# A nanobody against a DUF3540 domain

The surface this nanobody covers combines a proline-rich loop, a neighbouring strand and nearby basic side chains. It belongs to a DUF3540 domain-containing protein from Myxococcota. Every structure here is computed, and so is every gain, loss or tie in binding; none is measured.

Target: MSDSSASSEGARGAHLAWAKGGTAELVSLADDAIVLRSTTPAPPGARLEATFEGRAVKIKSHGTHKEADGSFTLKGRLVDANRELRDALARVAQGVG

Starting nanobody: QVQLQESGGGLVQAGGSLRLSCAASGTISGFAFVGWYRQAPGKERELVAGIFKGGILLYADSVKSRFTISRDNAKNTVYLQMNSLKPEDTAVYYCAAFLGLNGDDGYWGQGTQVTVSS

Here is the predicted structure of the unmutated complex.
């Protein structure tokens, strides 16, 4: 019963790769308001850079909340996102990617 | 509850140095994050440097190696030493302290102007 798929799945779900290391899963997106489950914390006001399916993603952090499992719920705002990025993120937020 | 007041801003030539101070009216050593933010004309406010509870430091890439954040818990004061200043460092600098890492619980100073001339 040694199964590593859960850990790799958690790292590779509907997710962003942070430029400075770590990953995040998209939880929700409403207009520019984005919620992520992140492997790393971010302080309020930080400008975060990531990639999503080869696309640049910029997020201004509103801060993080640490969850019981050690992950962080990050709330933030998309910055300078074009329609194609928004559409791609919206598809993932709906649970179909 | 907590009031923050920045000082130490001013006009300086490129290559020069300034030291900013942020004096708090009460204890901030237990706050989850304390830091310096800046806002240049026409730009959104950005994080410059901060200190997590427990002492871990964070710097924006644009100021890493040139700026040093520190604090004196006995004086409830946070400092930003700014060396090798560039014109793009021109901004209003704000001190902020956050009880948790969410942004809703922040206390902010009124800001101090830093102007770097070429």
């Amino acid at each position: 019963m040694s199964d590593s798929s859960a850990s790799s799945e958690g790292a590779r779900g509907a997710h962003l790769a942070w430029a400075k290391g770590g990953t995040a899963e998209l939880v929700s997106l409403a207009d520019d308001a984005i919620v992520l489950r992140s492997t790393t914390p971010a302080p309020p006001g930080a400008r975060l850079e990531a990639t999503f399916e080869g696309r640049a993603v910029k997020i201004k952090s509103h801060g993080t909340h640490k969850e019981a499992d050690g992950s962080f719920t990050l709330k933030g705002r998309l910055v300078d996102a074009n329609r194609e990025l928004r559409d791609a993120l919206a598809r993932v937020a709906q649970g179909v990617g | 509850q907590v009031q923050l007041q920045e000082s130490g801003g001013g006009l300086v030539q490129a290559g020069g140095s300034l030291r900013l101070s942020c004096a708090a009216s009460g204890t901030i050593s237990g706050f989850a994050f304390v830091g310096w933010y800046r806002q240049a004309p026409g730009k959104e406010r950005e994080l410059v440097a901060g200190i997590f509870k427990g002492g871990i430091l964070l710097y924006a890439d644009s100021v890493k190696s040139r700026f040093t954040i520190s604090r004196d818990n006995a004086k409830n004061t946070v400092y930003l030493q700014m060396n090798s200043l560039k014109p793009e460092d021109t901004a209003v600098y704000y001190c902020a302290a956050f009880l948790g890492l969410n942004g809703d619980d922040g206390y902010w100073g009124q800001g101090t102007q830093v102007t770097v001339s070429s």

Numbering runs sequentially along each chain, without antibody conventions. Every swap is in the binder, and each candidate is built on the running best and compared with it.

## Around the target's Pro43 and His62

The binder's Leu58, in CDR2, rests on target Pro43. Does L58I give stronger binding, weaker binding or no change?

Prediction: No real change. Isoleucine reaches the same proline, suggesting that either greasy shape serves. Leu58 stays.

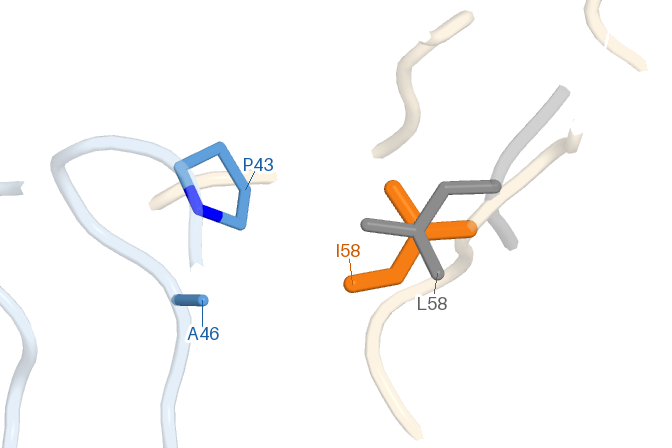
L58I beside target Pro43 and Ala46, with the old side chain gray, the new one orange and the target's residues blue. In every panel, a dashed line is a polar contact in that particular model; the description keeps to bonds found in a majority of the models.

Gly103, in the binder's CDR3, forms a backbone hydrogen bond with target His62. After G103D, how well does the nanobody bind?

Prediction: Probably better. Aspartate keeps that bond and lies against His62, plausibly a good polar partner for an acid. Binder Glu46 also gains a salt bridge to target Arg47. This becomes the running best.

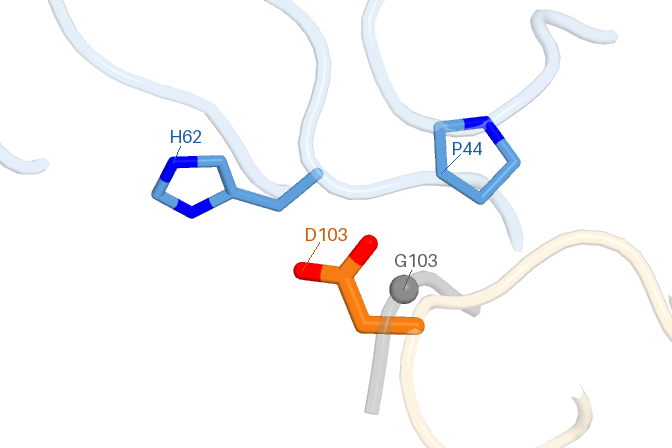
G103D with target Pro44 and His62.

CDR3's Leu101 touches target Pro41, Pro43 and Thr64, bonding to Thr64 backbone to backbone. How does L101I change affinity?

Prediction: Affinity falls sharply, and no reliable docking emerges. Isoleucine branches right beside the backbone, which may hinder pairing with the strand.

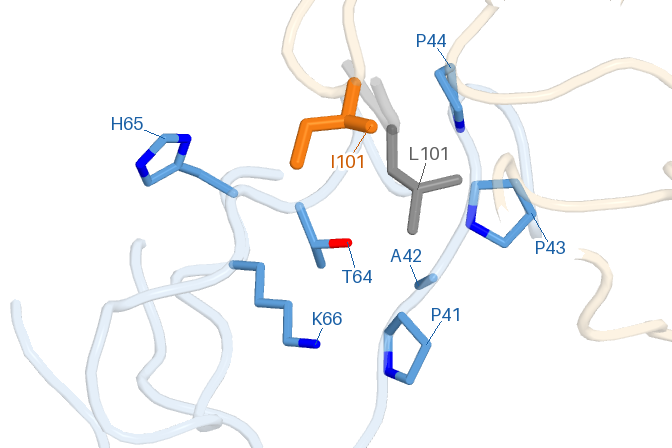
L101I with target Pro41 to Pro44 and Thr64 to Lys66.

Binder Phe33, in CDR1, contacts target Pro43, while Asp103 holds target His62. How does F33L + D103G look for binding?

Prediction: Very poor, with the binder's placement uncertain. Both swaps may contribute, but the starting design docks with Gly103, so suspicion falls on losing the Phe33 ring.

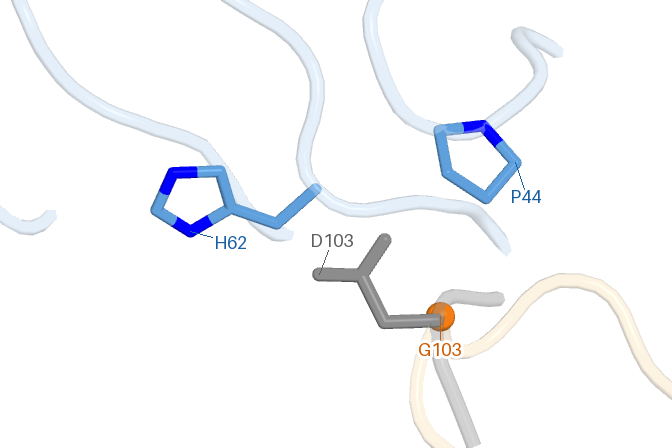
The D103G swap with target Pro44 and His62.

## On and beside the proline loop

CDR3's Phe98 sits against target Pro44. What is the likely effect of F98W?

Prediction: Likely a large loss, with no dependable binding arrangement. Aromatic rings stack well on proline, but tryptophan may be too big here.

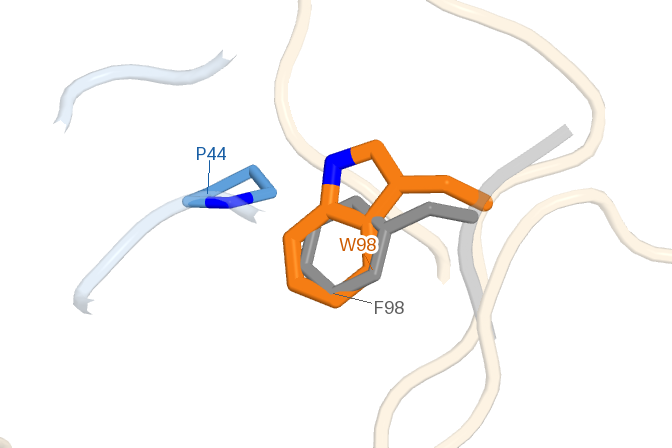
F98W, laid onto the earlier design's pose, with target Pro44.

Binder Asp103 meets target His62 through packing and a backbone bond. Should we worry that D103E might wreck binding?

Prediction: No, it seems to leave binding alone. Glutamate keeps both contacts and reaches target Pro44, though binder Glu46 loses its salt bridge. Either acid appears to fit, and Asp103 stays.

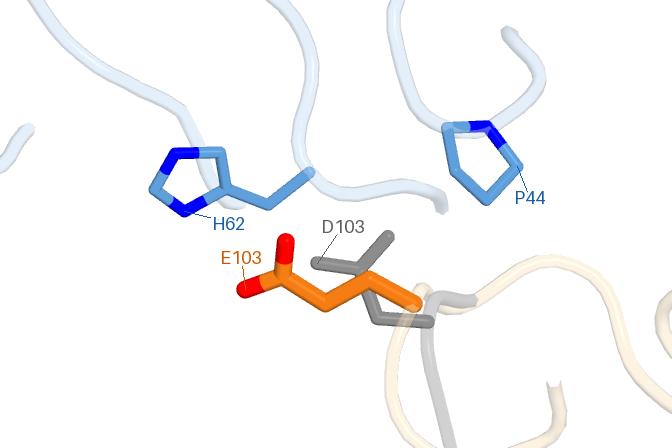
D103E with target Pro44 and His62.

CDR2's Phe52 leans on target Pro43. Where does F52L belong: stronger, weaker or unchanged?

Prediction: Weaker. Leucine makes no lasting target contact, and binder Glu46 loses its bridge to target Arg47. The broader ring is probably needed to reach the loop.

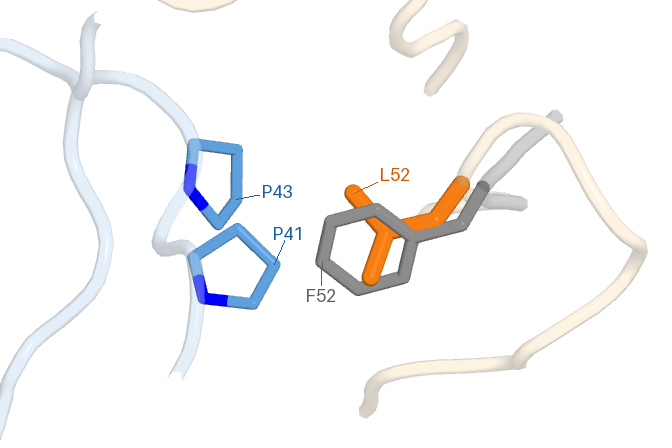
F52L with target Pro41 and Pro43.

## CDR3 along the target strand

Binder Leu99 has no stable target contact, whereas Leu101 touches the prolines and bonds to target Thr64. How well does the nanobody bind after L99P + L101G?

Prediction: Probably better, making this the running best. Pro99 also stays off the target, and Gly101 keeps only the backbone bond. Binder Phe52 spreads onto target Pro41 and Ala42, and binder Glu44 replaces Glu46 as the partner of target Arg47, while binder Arg45 loses its backbone bond to target Lys60. Glycine may make room while proline stiffens CDR3, but this pair cannot apportion the credit.

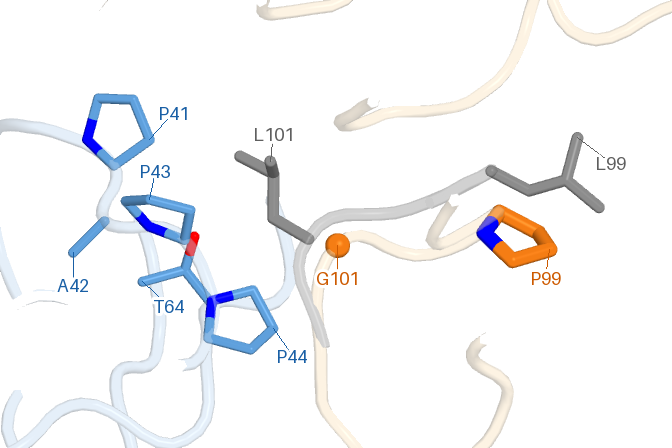
L99P + L101G with target Pro41 to Pro44 and Thr64.

Binder Asp103 now touches target Pro44 and has an additional hydrogen bond to target His62. What happens to affinity with D103S?

Prediction: It drops steeply. Serine only grazes Pro44, the His62 bonds disappear, and binder Asn102 leaves target Gly63. A short, neutral side chain apparently cannot replace the acid.

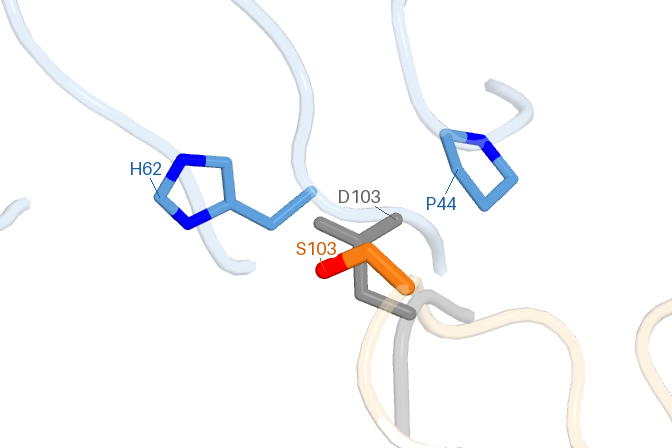
D103S with target Pro44 and His62.

Binder Gly101 bonds to target Thr64, and Asp103 to target His62. What is the outlook for G101L + D103S?

Prediction: Binding deteriorates badly. Leu101 merely brushes the loop and strand, Ser103 retains only Pro44, and both backbone bonds go. D103S is already very costly alone, so leucine's share is unclear.

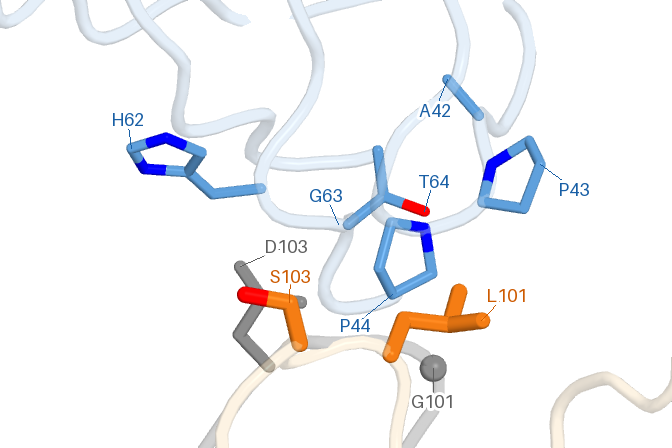
G101L + D103S with target Ala42 to Pro44 and His62 to Thr64.

Binder Gly101 contacts target Thr64 through backbone alone. What should we expect from G101T?

Prediction: Likely a major loss, leaving the complex ill defined. Threonine branches next to the backbone as isoleucine does, and may crowd the same pairing.

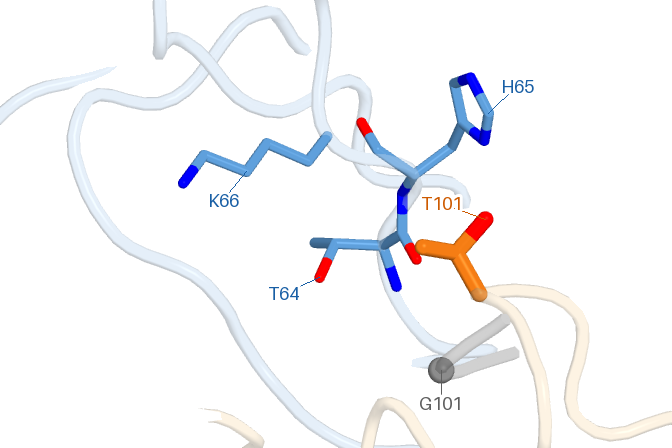
G101T, laid onto the earlier design's pose, with target Thr64, His65 and Lys66.

CDR3's Asn102 touches only target Gly63. Is there reason to fear that N102Y ruins binding?

Prediction: No, it should enhance it. Tyrosine covers target Gly63, Thr64, His65 and Lys75, and hydrogen-bonds to the backbones of His65 and Thr73. Glycine's lack of a side chain probably leaves room for the ring, with the hydroxyl anchoring its tip. Although binder Leu47 loses touch with target Ala46, this is the new running best.

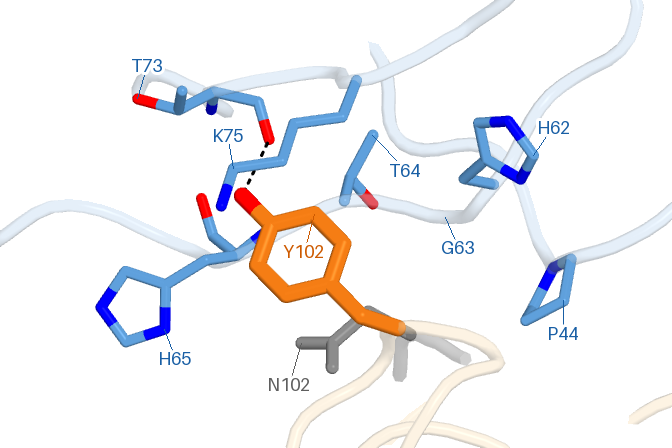
N102Y with target Pro44, His62 to His65, Thr73 and Lys75.

## Where CDR3 meets Pro44 and the strand

Binder Phe98 still rests on target Pro44. Is F98Y stronger, weaker or no different?

Prediction: Much weaker, with no trustworthy docked structure. The only addition is a hydroxyl, which may lack space or a polar partner here.

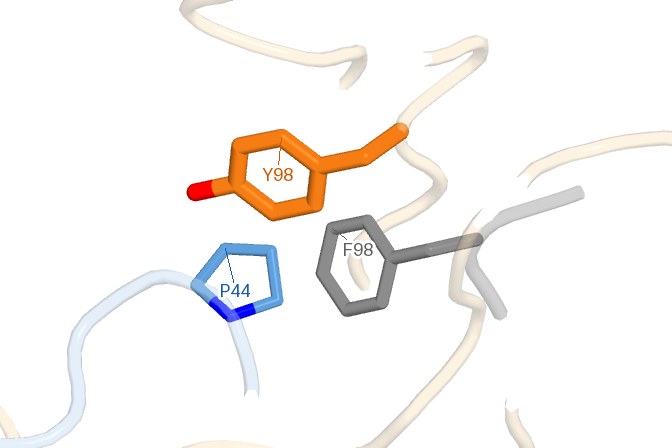
F98Y with target Pro44.

Binder Phe98 and Asp103 both touch target Pro44, and Asp103 also bonds to target His62. How well does F98V + D103Y bind?

Prediction: Probably far less well, and its position is unresolved. Losing the ring or the acid could be responsible, and the two effects cannot be separated.

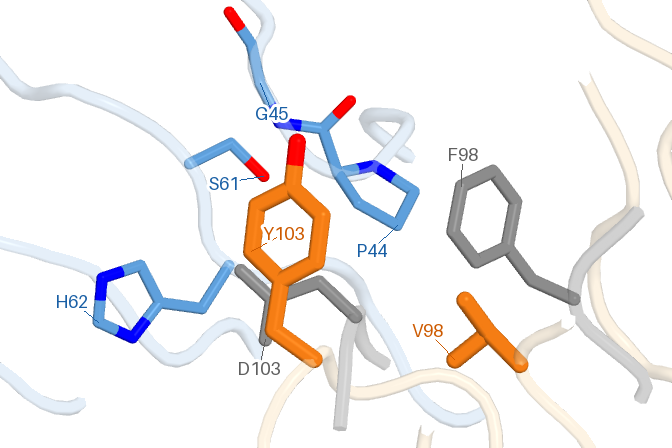
F98V + D103Y with target Pro44, Gly45, Ser61 and His62.

Binder Phe98 offers target Pro44 a nonpolar face. How does affinity respond to F98R?

Prediction: It falls a long way. Arginine scarcely meets Pro44, and binder Gly101 loses its bond to target Thr64. A flexible, charged chain seems a poor substitute for the ring, which may also help position CDR3.

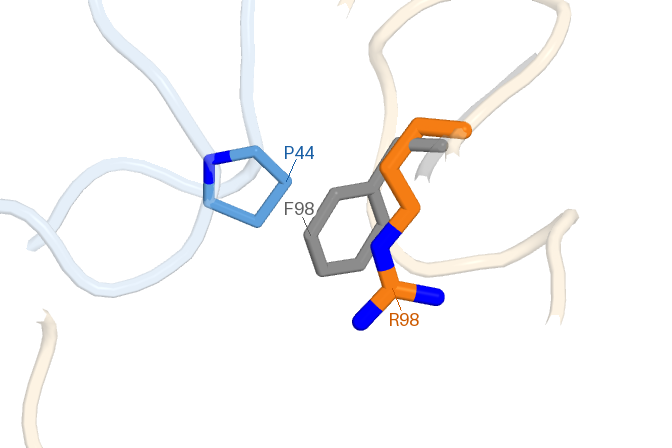
F98R with target Pro44.

Binder Phe98 contacts target Pro44, while Tyr102 spans the strand. How does binding look with F98Y + Y102L?

Prediction: Far worse, without a credible docking. F98Y does this by itself, so we learn little about Leu102.

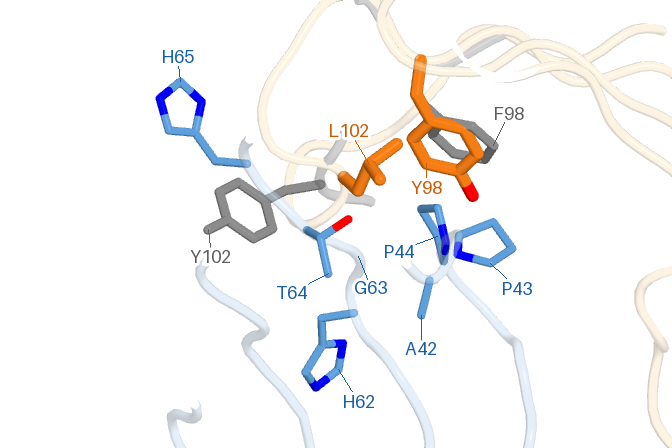
F98Y + Y102L, laid onto the earlier design's pose, with target Ala42 to Pro44 and His62 to His65.

Binder Gly101 pairs with the backbone of target Thr64. What is the likely result of G101L, which restores the starting residue?

Prediction: Likely a large loss. Leucine keeps the bond and regains target Pro41 and Pro43, and binder Arg45 bonds to target Lys60 again. However, binder Phe52 leaves target Ala42, and the salt bridges from binder Glu44 and Asp61 to target Arg47 and Lys20 disappear. Leucine's bulk may shift the whole nanobody, suggesting that glycine matters in its own right in this design.

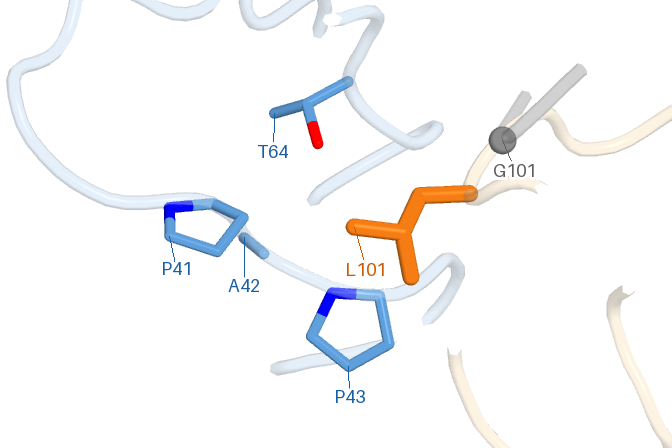
G101L with target Pro41, Ala42, Pro43 and Thr64.

Binder Tyr102 lies across the target strand, bonded to His65 and Thr73. Should Y102D worry us?

Prediction: Yes, binding worsens greatly, and no convincing complex forms. Even with target Lys75 nearby, aspartate probably lacks the surface and reach to replace tyrosine.

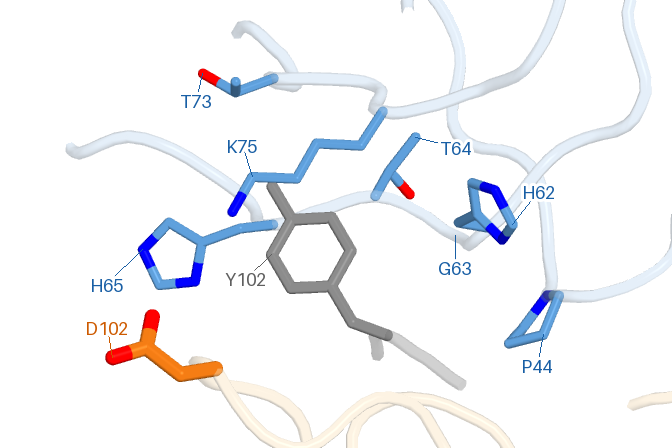
Y102D, laid onto the earlier design's pose, with target Pro44, His62 to His65, Thr73 and Lys75.

Binder Gly101 holds its backbone against target Thr64. Sort G101I: stronger, weaker or unchanged?

Prediction: Far weaker, with the docking in doubt. This echoes the earlier isoleucine and threonine, consistent with too little room for branching beside the backbone.

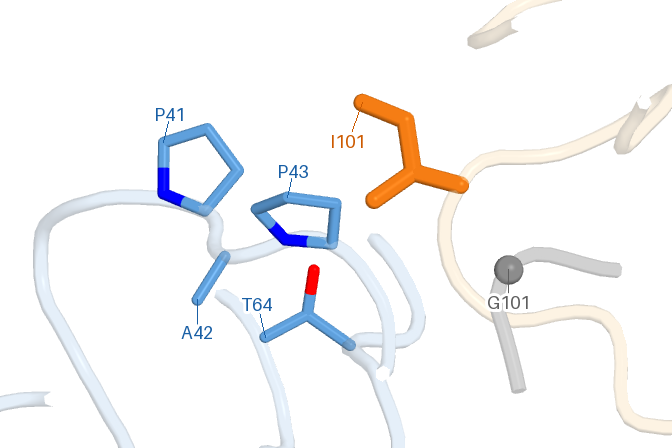
G101I with target Pro41, Ala42, Pro43 and Thr64.

## The assembled interface

The best design overall carries L99P + L101G + N102Y + G103D, all in CDR3. It is predicted to bind far better than the start, with a confidently modelled interface.

Final nanobody: QVQLQESGGGLVQAGGSLRLSCAASGTISGFAFVGWYRQAPGKERELVAGIFKGGILLYADSVKSRFTISRDNAKNTVYLQMNSLKPEDTAVYYCAAFPGGYDDDGYWGQGTQVTVSS

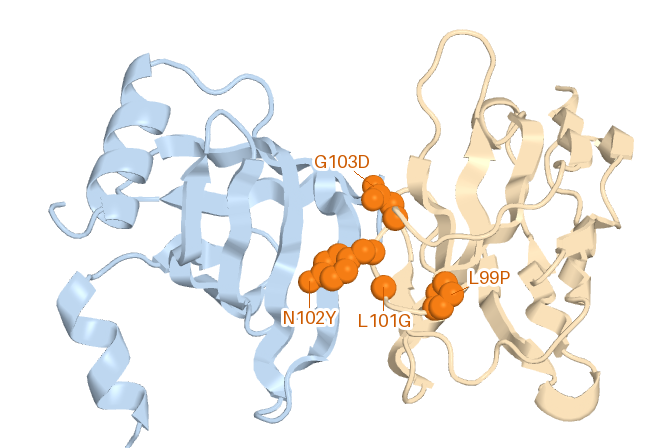
The whole final complex, with the target pale blue, the binder pale orange and the side chains that differ from the start as orange spheres.

## What this target wants

On the target's proline loop, the predictions favor aromatic cover: binder Phe33 on Pro43, Phe52 across Pro41 to Pro43, and Phe98 on Pro44. Binder Tyr37 and Leu47 add to that cover, though neither is varied, and position 58 accepts leucine or isoleucine.

Along the strand, they favor backbone pairing from binder positions 101 and 103 to target Thr64 and His62. That works best with glycine at 101, tyrosine at 102 reaching target His65 and Thr73, and an acid at 103. Pro99 accompanies these, its own contribution unknown. Binder Glu44 and Asp61 supply modelled salt bridges to target Arg47 and Lys20.

The predictions argue against leucine at 52 and probably 33; tryptophan, tyrosine or arginine at 98; threonine, isoleucine or leucine at 101; aspartate at 102; and serine at 103.